# Redesigning a nanobody against a Paenibacillus phage protein

The nanobody covered a patch of β-strands and adjoining loops on its target, a phage ABA sandwich domain-containing protein from Paenibacillus. This surface mixed aromatic, polar and proline side chains. All structures and binding effects described here were computed, and none was measured.

Target sequence: MRAKKMTDQYLTSKLADLMGFEYFEQKAPPHNFVIKREDGSSDWFIPCSEYNHVKESEDKALDVDQIGYLAHLTYATGHSYHEGLTYDTAEAMLRATPRQRAEAAYMTLKGAQS

Starting nanobody: QVQLVESGGGLVQPGGSLRLSCAASGFTISYAIMSWVRQAPGEGFEWVSSILIGGATYDGDSAKGRFTTSRDDAKNTLYLQMSNLQPEDTGVYYCATSEDRGGGSPSFSWGQGTQVTVSS

Residues are numbered sequentially along each chain, without an antibody scheme, and belong to the nanobody unless marked as the target's. Initially, framework residues Val37, Trp47 and Trp110 surrounded target Phe24, and Phe45 lay against target Glu22 and Tyr23. Of the binding loops, CDR2 covered target Ala28 and Pro29, while CDR3 reached target Gln26 and the strand from Ser42 to Trp44.

1. The first mutant changed Ser98 to Glu, Asp100 to Ile, Arg101 to Ile and Gly104 to Tyr, all in CDR3. Ser98 had hydrogen-bonded to target Gln26 and Arg101 had grazed target Trp44, while the others had no regular partner. With these substitutions, predicted binding got far worse. The mutant could not be placed reliably on the target, so the cause remained unresolved.

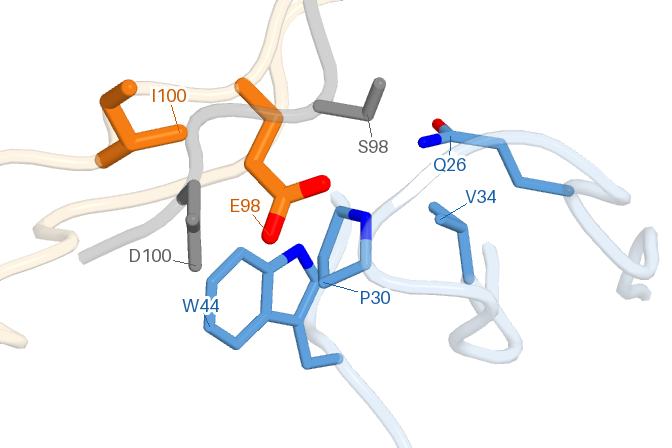
Ser98 to Glu and Asp100 to Ile, overlaid on the earlier pose, with old side chains gray, new ones orange, and target Gln26, Pro30, Val34 and Trp44 blue. Each close-up shows one of several predicted models, with close polar atoms joined by dashes; the text follows the consensus of the predictions, so the two can differ.

2. Asp100, which made no lasting contact, was changed to Ile alone. The predicted affinity roughly equalled that of the starting design, which was retained. Isoleucine found no partner either, suggesting that the previous loss involved the other substitutions.

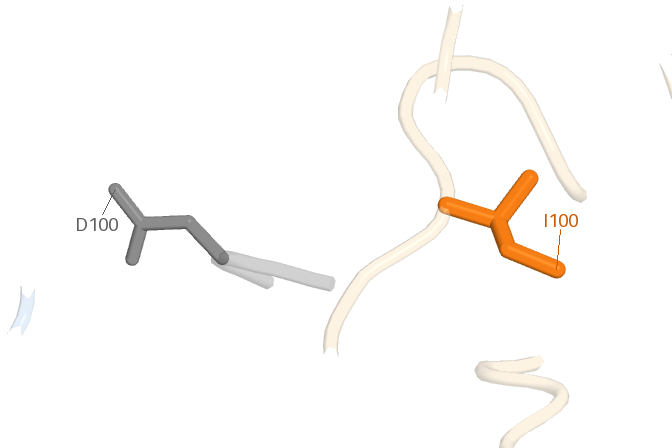
Asp100 to Ile, with the old binder overlaid on the new pose and no target residue near enough to draw.

3. Tyr58 to Glu in CDR2 accompanied Ser98 to Asp, Glu99 to Met and Asp100 to Gln. Tyr58 had rested on target Ala28 and Pro29, Ser98 had bonded to target Gln26, Glu99 had brushed target Trp44, and Asp100 had been free. Carrying these substitutions, the nanobody was expected to attach far less firmly. No dependable complex emerged. A carboxylate may have been a poor replacement for a ring against alanine and proline, but its effect was not isolated.

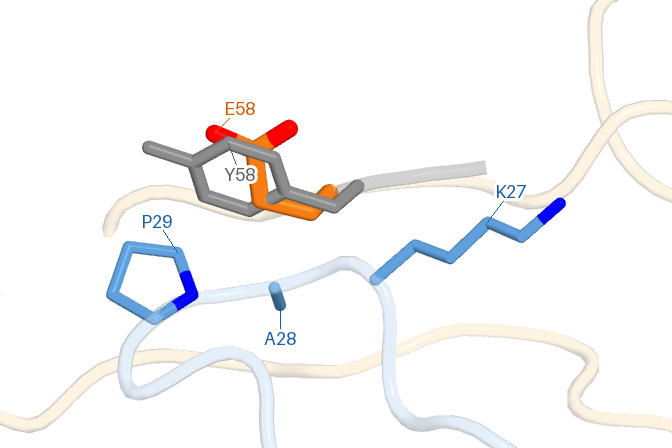
Tyr58 to Glu beside target Lys27, Ala28 and Pro29.

4. Ile33 to Gln in CDR1 was paired with Gly103 to Ser in CDR3. Ile33 had only skimmed target Gln26, Pro29 and Pro30, and Gly103 had no partner. If tested, this mutant was expected to come out ahead, and it became the best design so far. Gln33 hydrogen-bonded to target Gln26 and the backbone of target Pro29, while Ser103 stayed unengaged. Elsewhere, the Ser98 backbone gained a bond to target Gln26, and Trp47 traded target Ala28 for Glu25. An amide can satisfy polar groups that isoleucine cannot, a plausible explanation, although the substitutions were not separated.

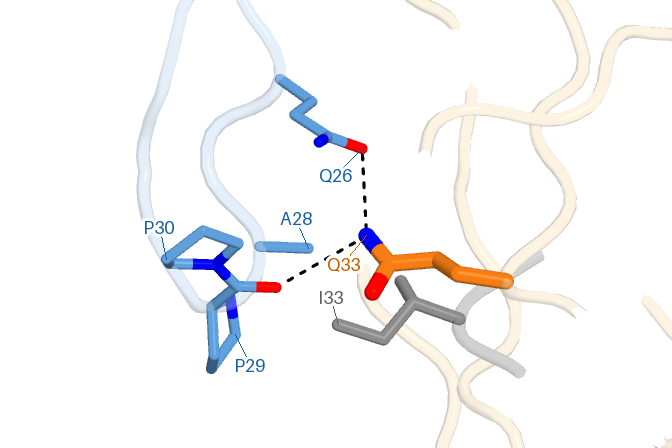
Ile33 to Gln beside target Gln26, Ala28, Pro29 and Pro30.

5. Tyr58 was changed to Trp and CDR3 Thr97 to Ser. The tyrosine had covered target Ala28 and Pro29, and the threonine backbone had bonded to target Ser42. For this pair, modelled binding got worse. Trp58 covered the same residues, but the nanobody shifted, Ser97 lost the backbone bond, and Gln33 lost its bond to target Gln26. Either the larger ring or the missing methyl group could have disturbed the fit.

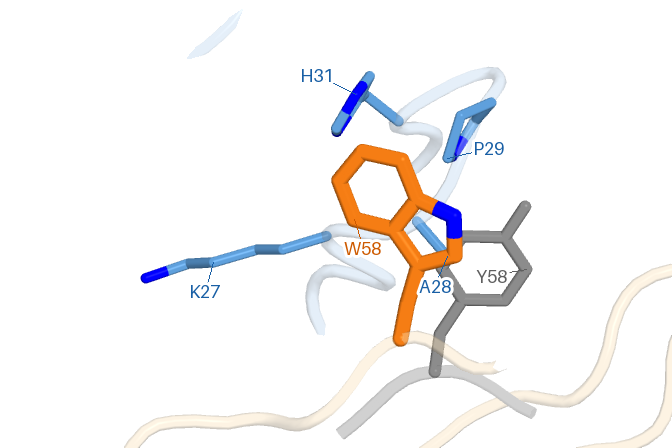
Tyr58 to Trp beside target Lys27, Ala28, Pro29 and His31.

6. Tyr58 to Leu replaced the ring lying on target Ala28 and Pro29, and Ser109 to Ile altered a CDR3 residue at the fringe of target Gly40, Ser41 and Ser42. The computed affinity trailed far behind that of the best design so far. The binding geometry was uncertain. Leucine may have lacked the flat face suited to proline, or isoleucine may have crowded the target strand.

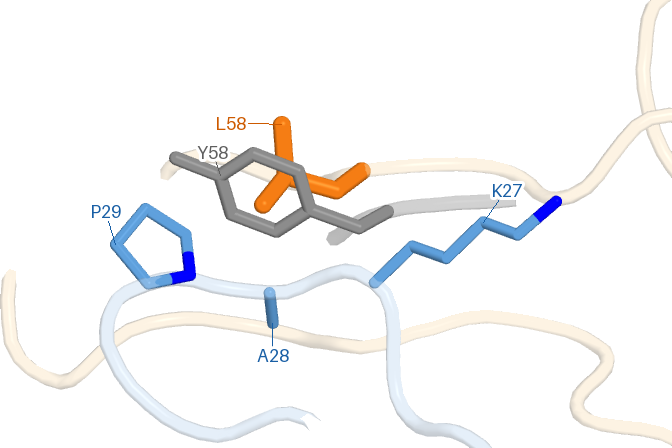
Tyr58 to Leu beside target Lys27, Ala28 and Pro29.

7. Gln33 was changed to Tyr and Glu99 to Trp. Gln33 had bonded to target Gln26 and Pro29, whereas Glu99 had lightly touched target Ser42 and Trp44. With both rings, the nanobody was predicted to attach much less firmly. Tyr33 kept the bond to the target Pro29 backbone but merely leaned on target Gln26, and Trp99 found no stable partner. The nanobody also moved, perhaps to accommodate the added bulk.

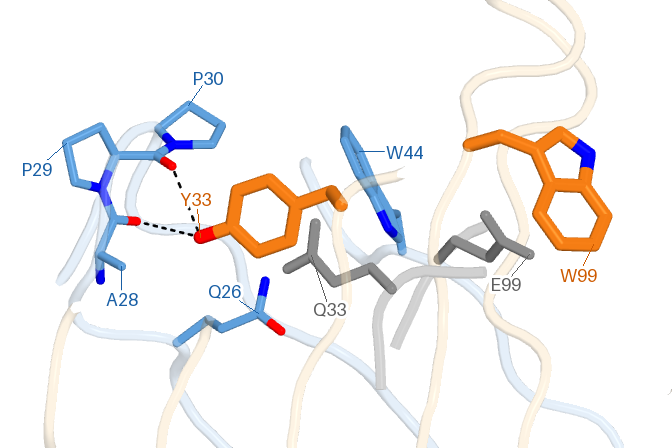
Gln33 to Tyr and Glu99 to Trp with target Gln26, Ala28, Pro29, Pro30 and Trp44.

8. In CDR2, Ser50 was changed to Ala and Tyr58 to Gln. Ser50 had been just within reach of target Gln26 and Ala28, and Tyr58 had lain on target Ala28 and Pro29. In a test, this mutant would be expected to fall far behind the best design so far. It had no well-defined placement, like the earlier mutants lacking a ring at position 58, although each carried other substitutions too.

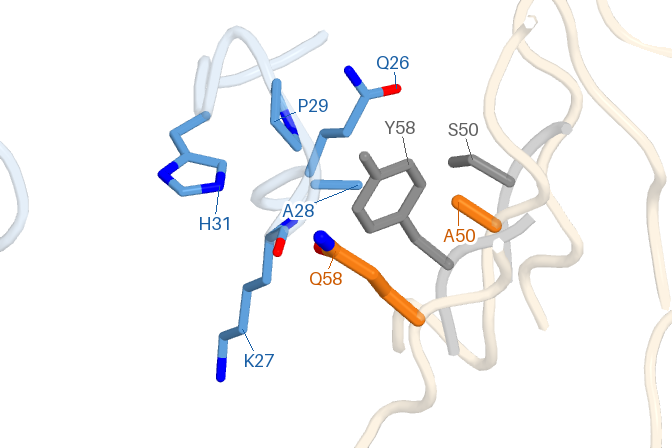
Tyr58 to Gln and Ser50 to Ala with target Gln26, Lys27, Ala28, Pro29 and His31.

9. Asp100 to Ile was combined with Arg101 to Leu. In the best design so far, Asp100 rested against target Trp44, and Arg101 made a hydrogen bond to target Ser41 and a salt bridge with target Asp43. Here, predicted binding got worse. Neither new side chain held on to the target, and Gln33 lost its bond to target Gln26. New Phe108 contacts with target Val34 and Ser42 apparently did not repay the lost polar interactions.

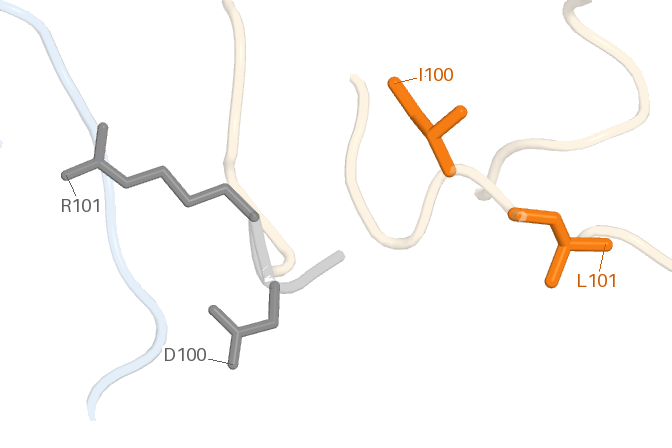
Arg101 to Leu and Asp100 to Ile, with the old binder overlaid on the new pose and no target residue near enough to draw.

10. CDR1 Ser35 was changed to Leu and CDR3 Phe108 to Arg. Ser35 had sat against target Phe24, while Phe108 had only grazed target Gly40 and Ser41. The modelled affinity fell far short of that of the best design so far. No trustworthy arrangement was found. Placing a charge near target Val34 and Trp44 may have been costly, but the leucine could also have contributed.

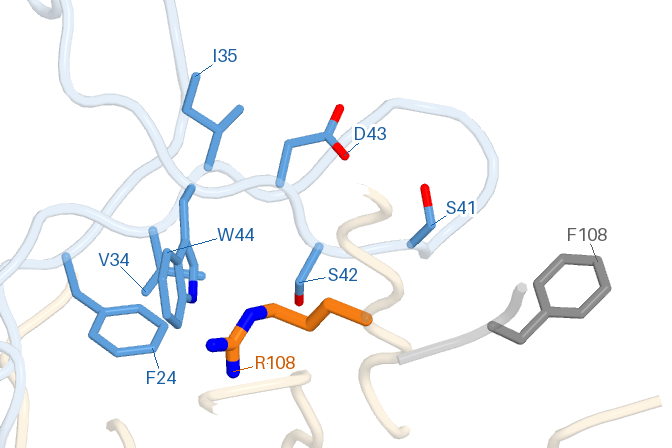
Phe108 to Arg, overlaid on the earlier pose, among target residues including Phe24, Val34, Ser42, Asp43 and Trp44.

11. CDR3 received Ser98 to Tyr, Asp100 to Asn, Ser107 to Gly and Phe108 to Leu. Ser98 had touched target Phe24 and bonded to target Gln26 and Trp44, Asp100 had met that tryptophan, and the other two had brushed target Ser41. So altered, the nanobody was expected to attach less firmly. Tyr98 lay on target Trp44 without the serine's hydrogen bonds, Leu108 engaged target Val34 and Ser42, and Asn100 and Gly107 were free. Gln33 also lost its bond to target Gln26, so weaker bonding around that residue was a possible cause.

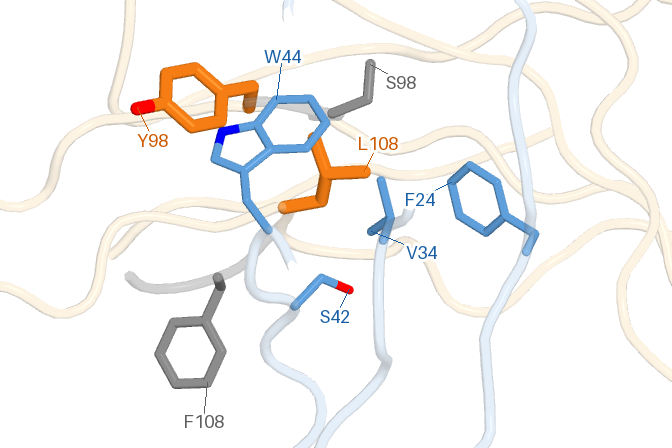
Ser98 to Tyr and Phe108 to Leu with target Phe24, Val34, Ser42 and Trp44, the old binder overlaid on the new pose.

12. This mutant combined Gln33 to Tyr, Asp100 to Ser, Arg101 to Lys and Ser109 to Thr. On the target, Gln33 had bonded to Gln26 and Pro29, Asp100 had touched Trp44, Arg101 had held Ser41 and Asp43, and Ser109 had skirted Gly40 through Ser42. If tested, it was predicted to finish far behind the best design so far. Tyr33 bonded to target Gln26 and the nearby target backbone, but the new CDR3 residues were all disengaged, and Thr97 released target Ser42. Losses along CDR3 may have outweighed the tyrosine's bonds.

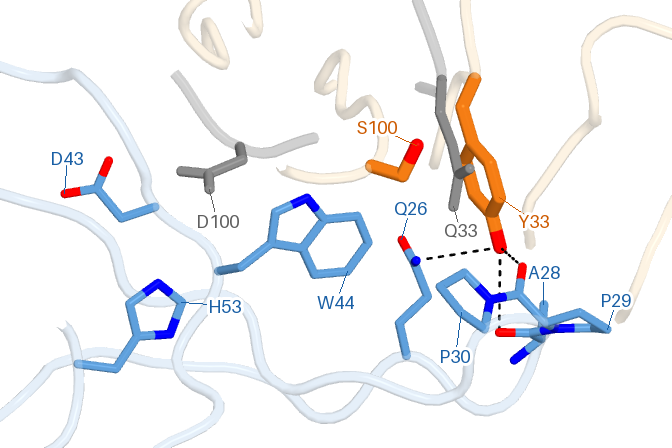
Gln33 to Tyr and Asp100 to Ser among target residues including Gln26, Ala28, Pro29, Asp43 and Trp44.

13. Ser35, which adjoined target Phe24, was changed to Leu alone. With this substitution, computed binding got worse. Leu35 contacted target Phe24 and Gln26, and Ser50 gained a bond to the latter, but the nanobody settled differently. Phe45 left target Tyr23, Trp47 left target Glu25, and Thr97 lost its bond to target Ser42. The larger side chain seemed to fit only at the expense of other contacts.

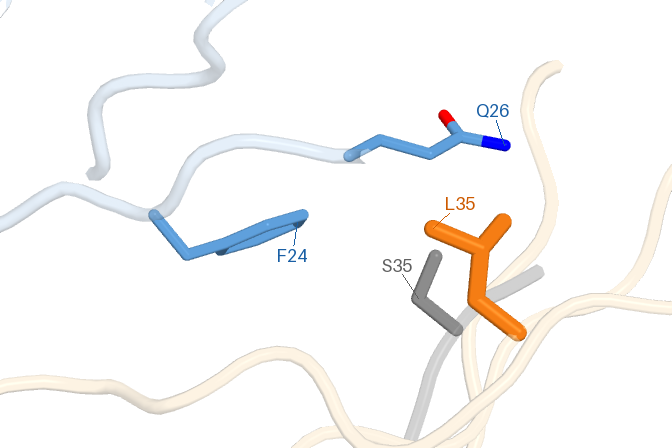
Ser35 to Leu beside target Phe24 and Gln26.

14. Pro106, a CDR3 residue with no persistent contact, was changed to Ala. The predicted affinity trailed that of the best design so far. Ala106 reached target Trp44, but the nanobody was displaced, breaking the Gln33 bond to target Gln26 and the Ser35 contact with target Phe24. Removing proline's constraint may have let the loop rearrange at a net cost.

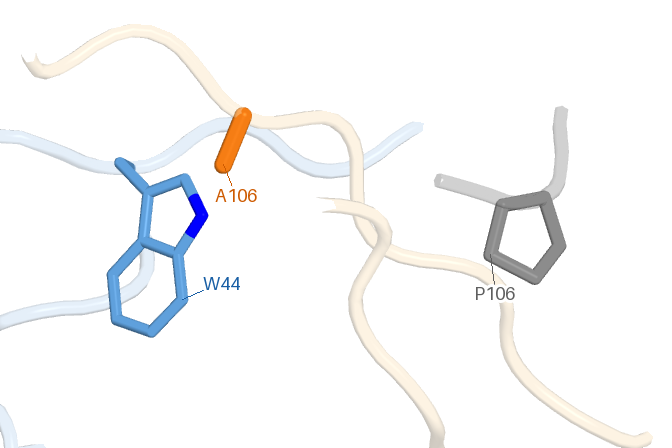
Pro106 to Ala beside target Trp44, the old binder overlaid on the new pose.

15. Gln33 was changed to Met and Ser98 to Val. Both had hydrogen-bonded to target Gln26, with Gln33 also engaging target Pro29, and Ser98 target Phe24 and Trp44. Carrying this pair, the nanobody was predicted to hold less firmly. Met33 made only glancing contacts, and Val98 rested on target Trp44. Neither nonpolar side chain replaced the bonds to target Gln26, which probably contributed to the decline.

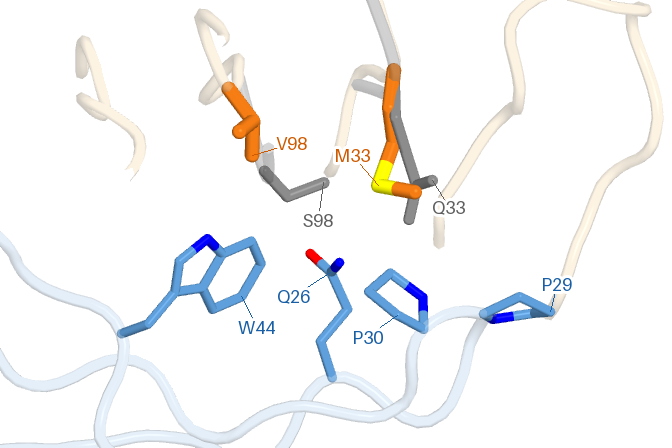
Ser98 to Val and Gln33 to Met with target Gln26, Pro29, Pro30 and Trp44, the old binder overlaid on the new pose.

16. Ile53 to Pro in CDR2 was combined with Ser98 to Gln, Ser103 to Arg and Pro106 to Ala. Of the old residues, only Ser98 had regular partners, target Phe24, Gln26 and Trp44. In a test, this mutant would be expected to come out ahead, and it became the best design so far. Gln98 bonded to target Gln26, Arg103 grazed target Glu50, and Pro53 remained free. In the repositioned complex, Ala106 lay on target Trp44, its backbone and Ser105 bonded to target Asp43, and the Gly104 backbone bonded to target His53. This broader CDR3 grip apparently outweighed losses such as the Gln33 bond to target Gln26. Because Ala106 alone had been unfavorable, the gain presumably required one or more of its companions.

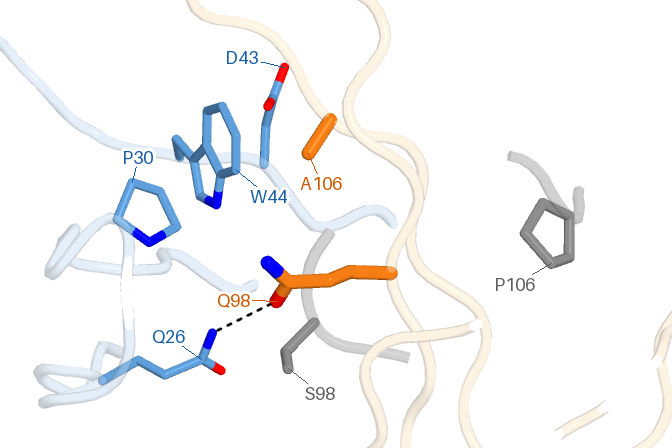
Ser98 to Gln and Pro106 to Ala with target Gln26, Pro30, Asp43 and Trp44, the old binder overlaid on the new pose.

17. Ser35 was changed to Tyr, CDR2 Leu52 to His, Arg103 to Leu and Gly104 to Ser. Ser35 had by now bonded to target Gln26, Leu52 had covered target Pro29, Arg103 had brushed target Glu50, and Gly104 had bonded to target His53. For this combination, predicted binding got far worse. No reliable complex was available to explain why, although crowding by Tyr35 or loss of glycine's backbone freedom was conceivable.

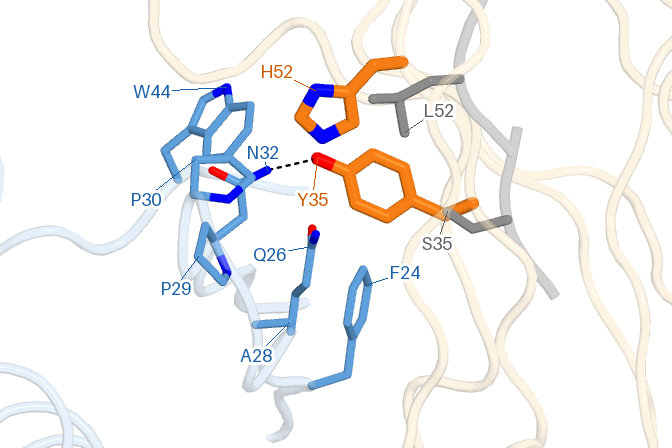
Ser35 to Tyr and Leu52 to His among target residues including Phe24, Gln26, Ala28 and Pro29.

18. Ser35, hydrogen-bonded to target Gln26, was again changed to Leu alone, this time in mutant 16. The predicted affinity exceeded that of the best design so far, and the substitution was kept. Leu35 nestled against target Phe24 and Gln26, Gln33 and Ser50 gained bonds to that glutamine, and Trp47 reached target Ala28. The contrast with mutant 13 suggested that the repositioned nanobody now had room for leucine, while neighbors took over the serine's polar role.

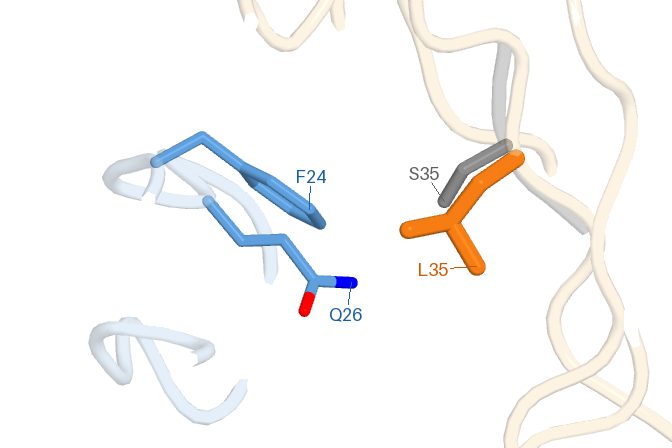
Ser35 to Leu beside target Phe24 and Gln26.

Mutant 18 was the best design overall, with a confidently modelled interface and far better predicted binding than the starting nanobody. It carried Ile33 to Gln, Ser35 to Leu, Ile53 to Pro, Ser98 to Gln, Gly103 to Arg (by way of Ser) and Pro106 to Ala.

Final nanobody: QVQLVESGGGLVQPGGSLRLSCAASGFTISYAQMLWVRQAPGEGFEWVSSILPGGATYDGDSAKGRFTTSRDDAKNTLYLQMSNLQPEDTGVYYCATQEDRGRGSASFSWGQGTQVTVSS

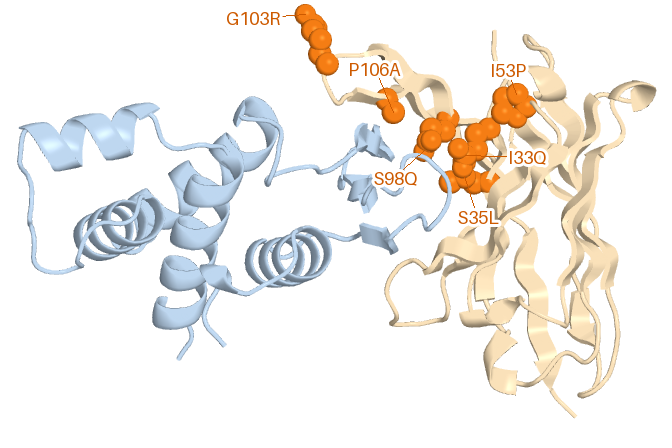
The whole final complex, with the target pale blue, the binder pale orange and side chains that differ from the start as orange spheres.

The predictions favored a nonpolar enclosure for target Phe24, supplied by Leu35, Val37, Phe45, Trp47 and Trp110, together with hydrogen-bonding partners for target Gln26, supplied by Gln33 and Ser50. Leu52 and Tyr58 covered target Pro29. Every mutant that replaced Tyr58 was predicted to bind worse, though none changed it alone. Around target Asp43 and Trp44, the favored CDR3 combined packing by Gln98, Asp100, Ala106 and Phe108 with hydrogen bonds from Ser105, the Ala106 backbone and Gln98, which in the final complex had turned to target Trp44. The Gly104 backbone extended this grip to target His53.

The predictions disfavored combinations that put tyrosine or methionine at position 33, an acid at 58 or 98, or arginine at 108, as well as those that replaced engaged polar residues with nonpolar ones. Leu35 and Ala106 were favored only in context: each alone lowered the predicted affinity of an earlier design, yet both belonged to the best one.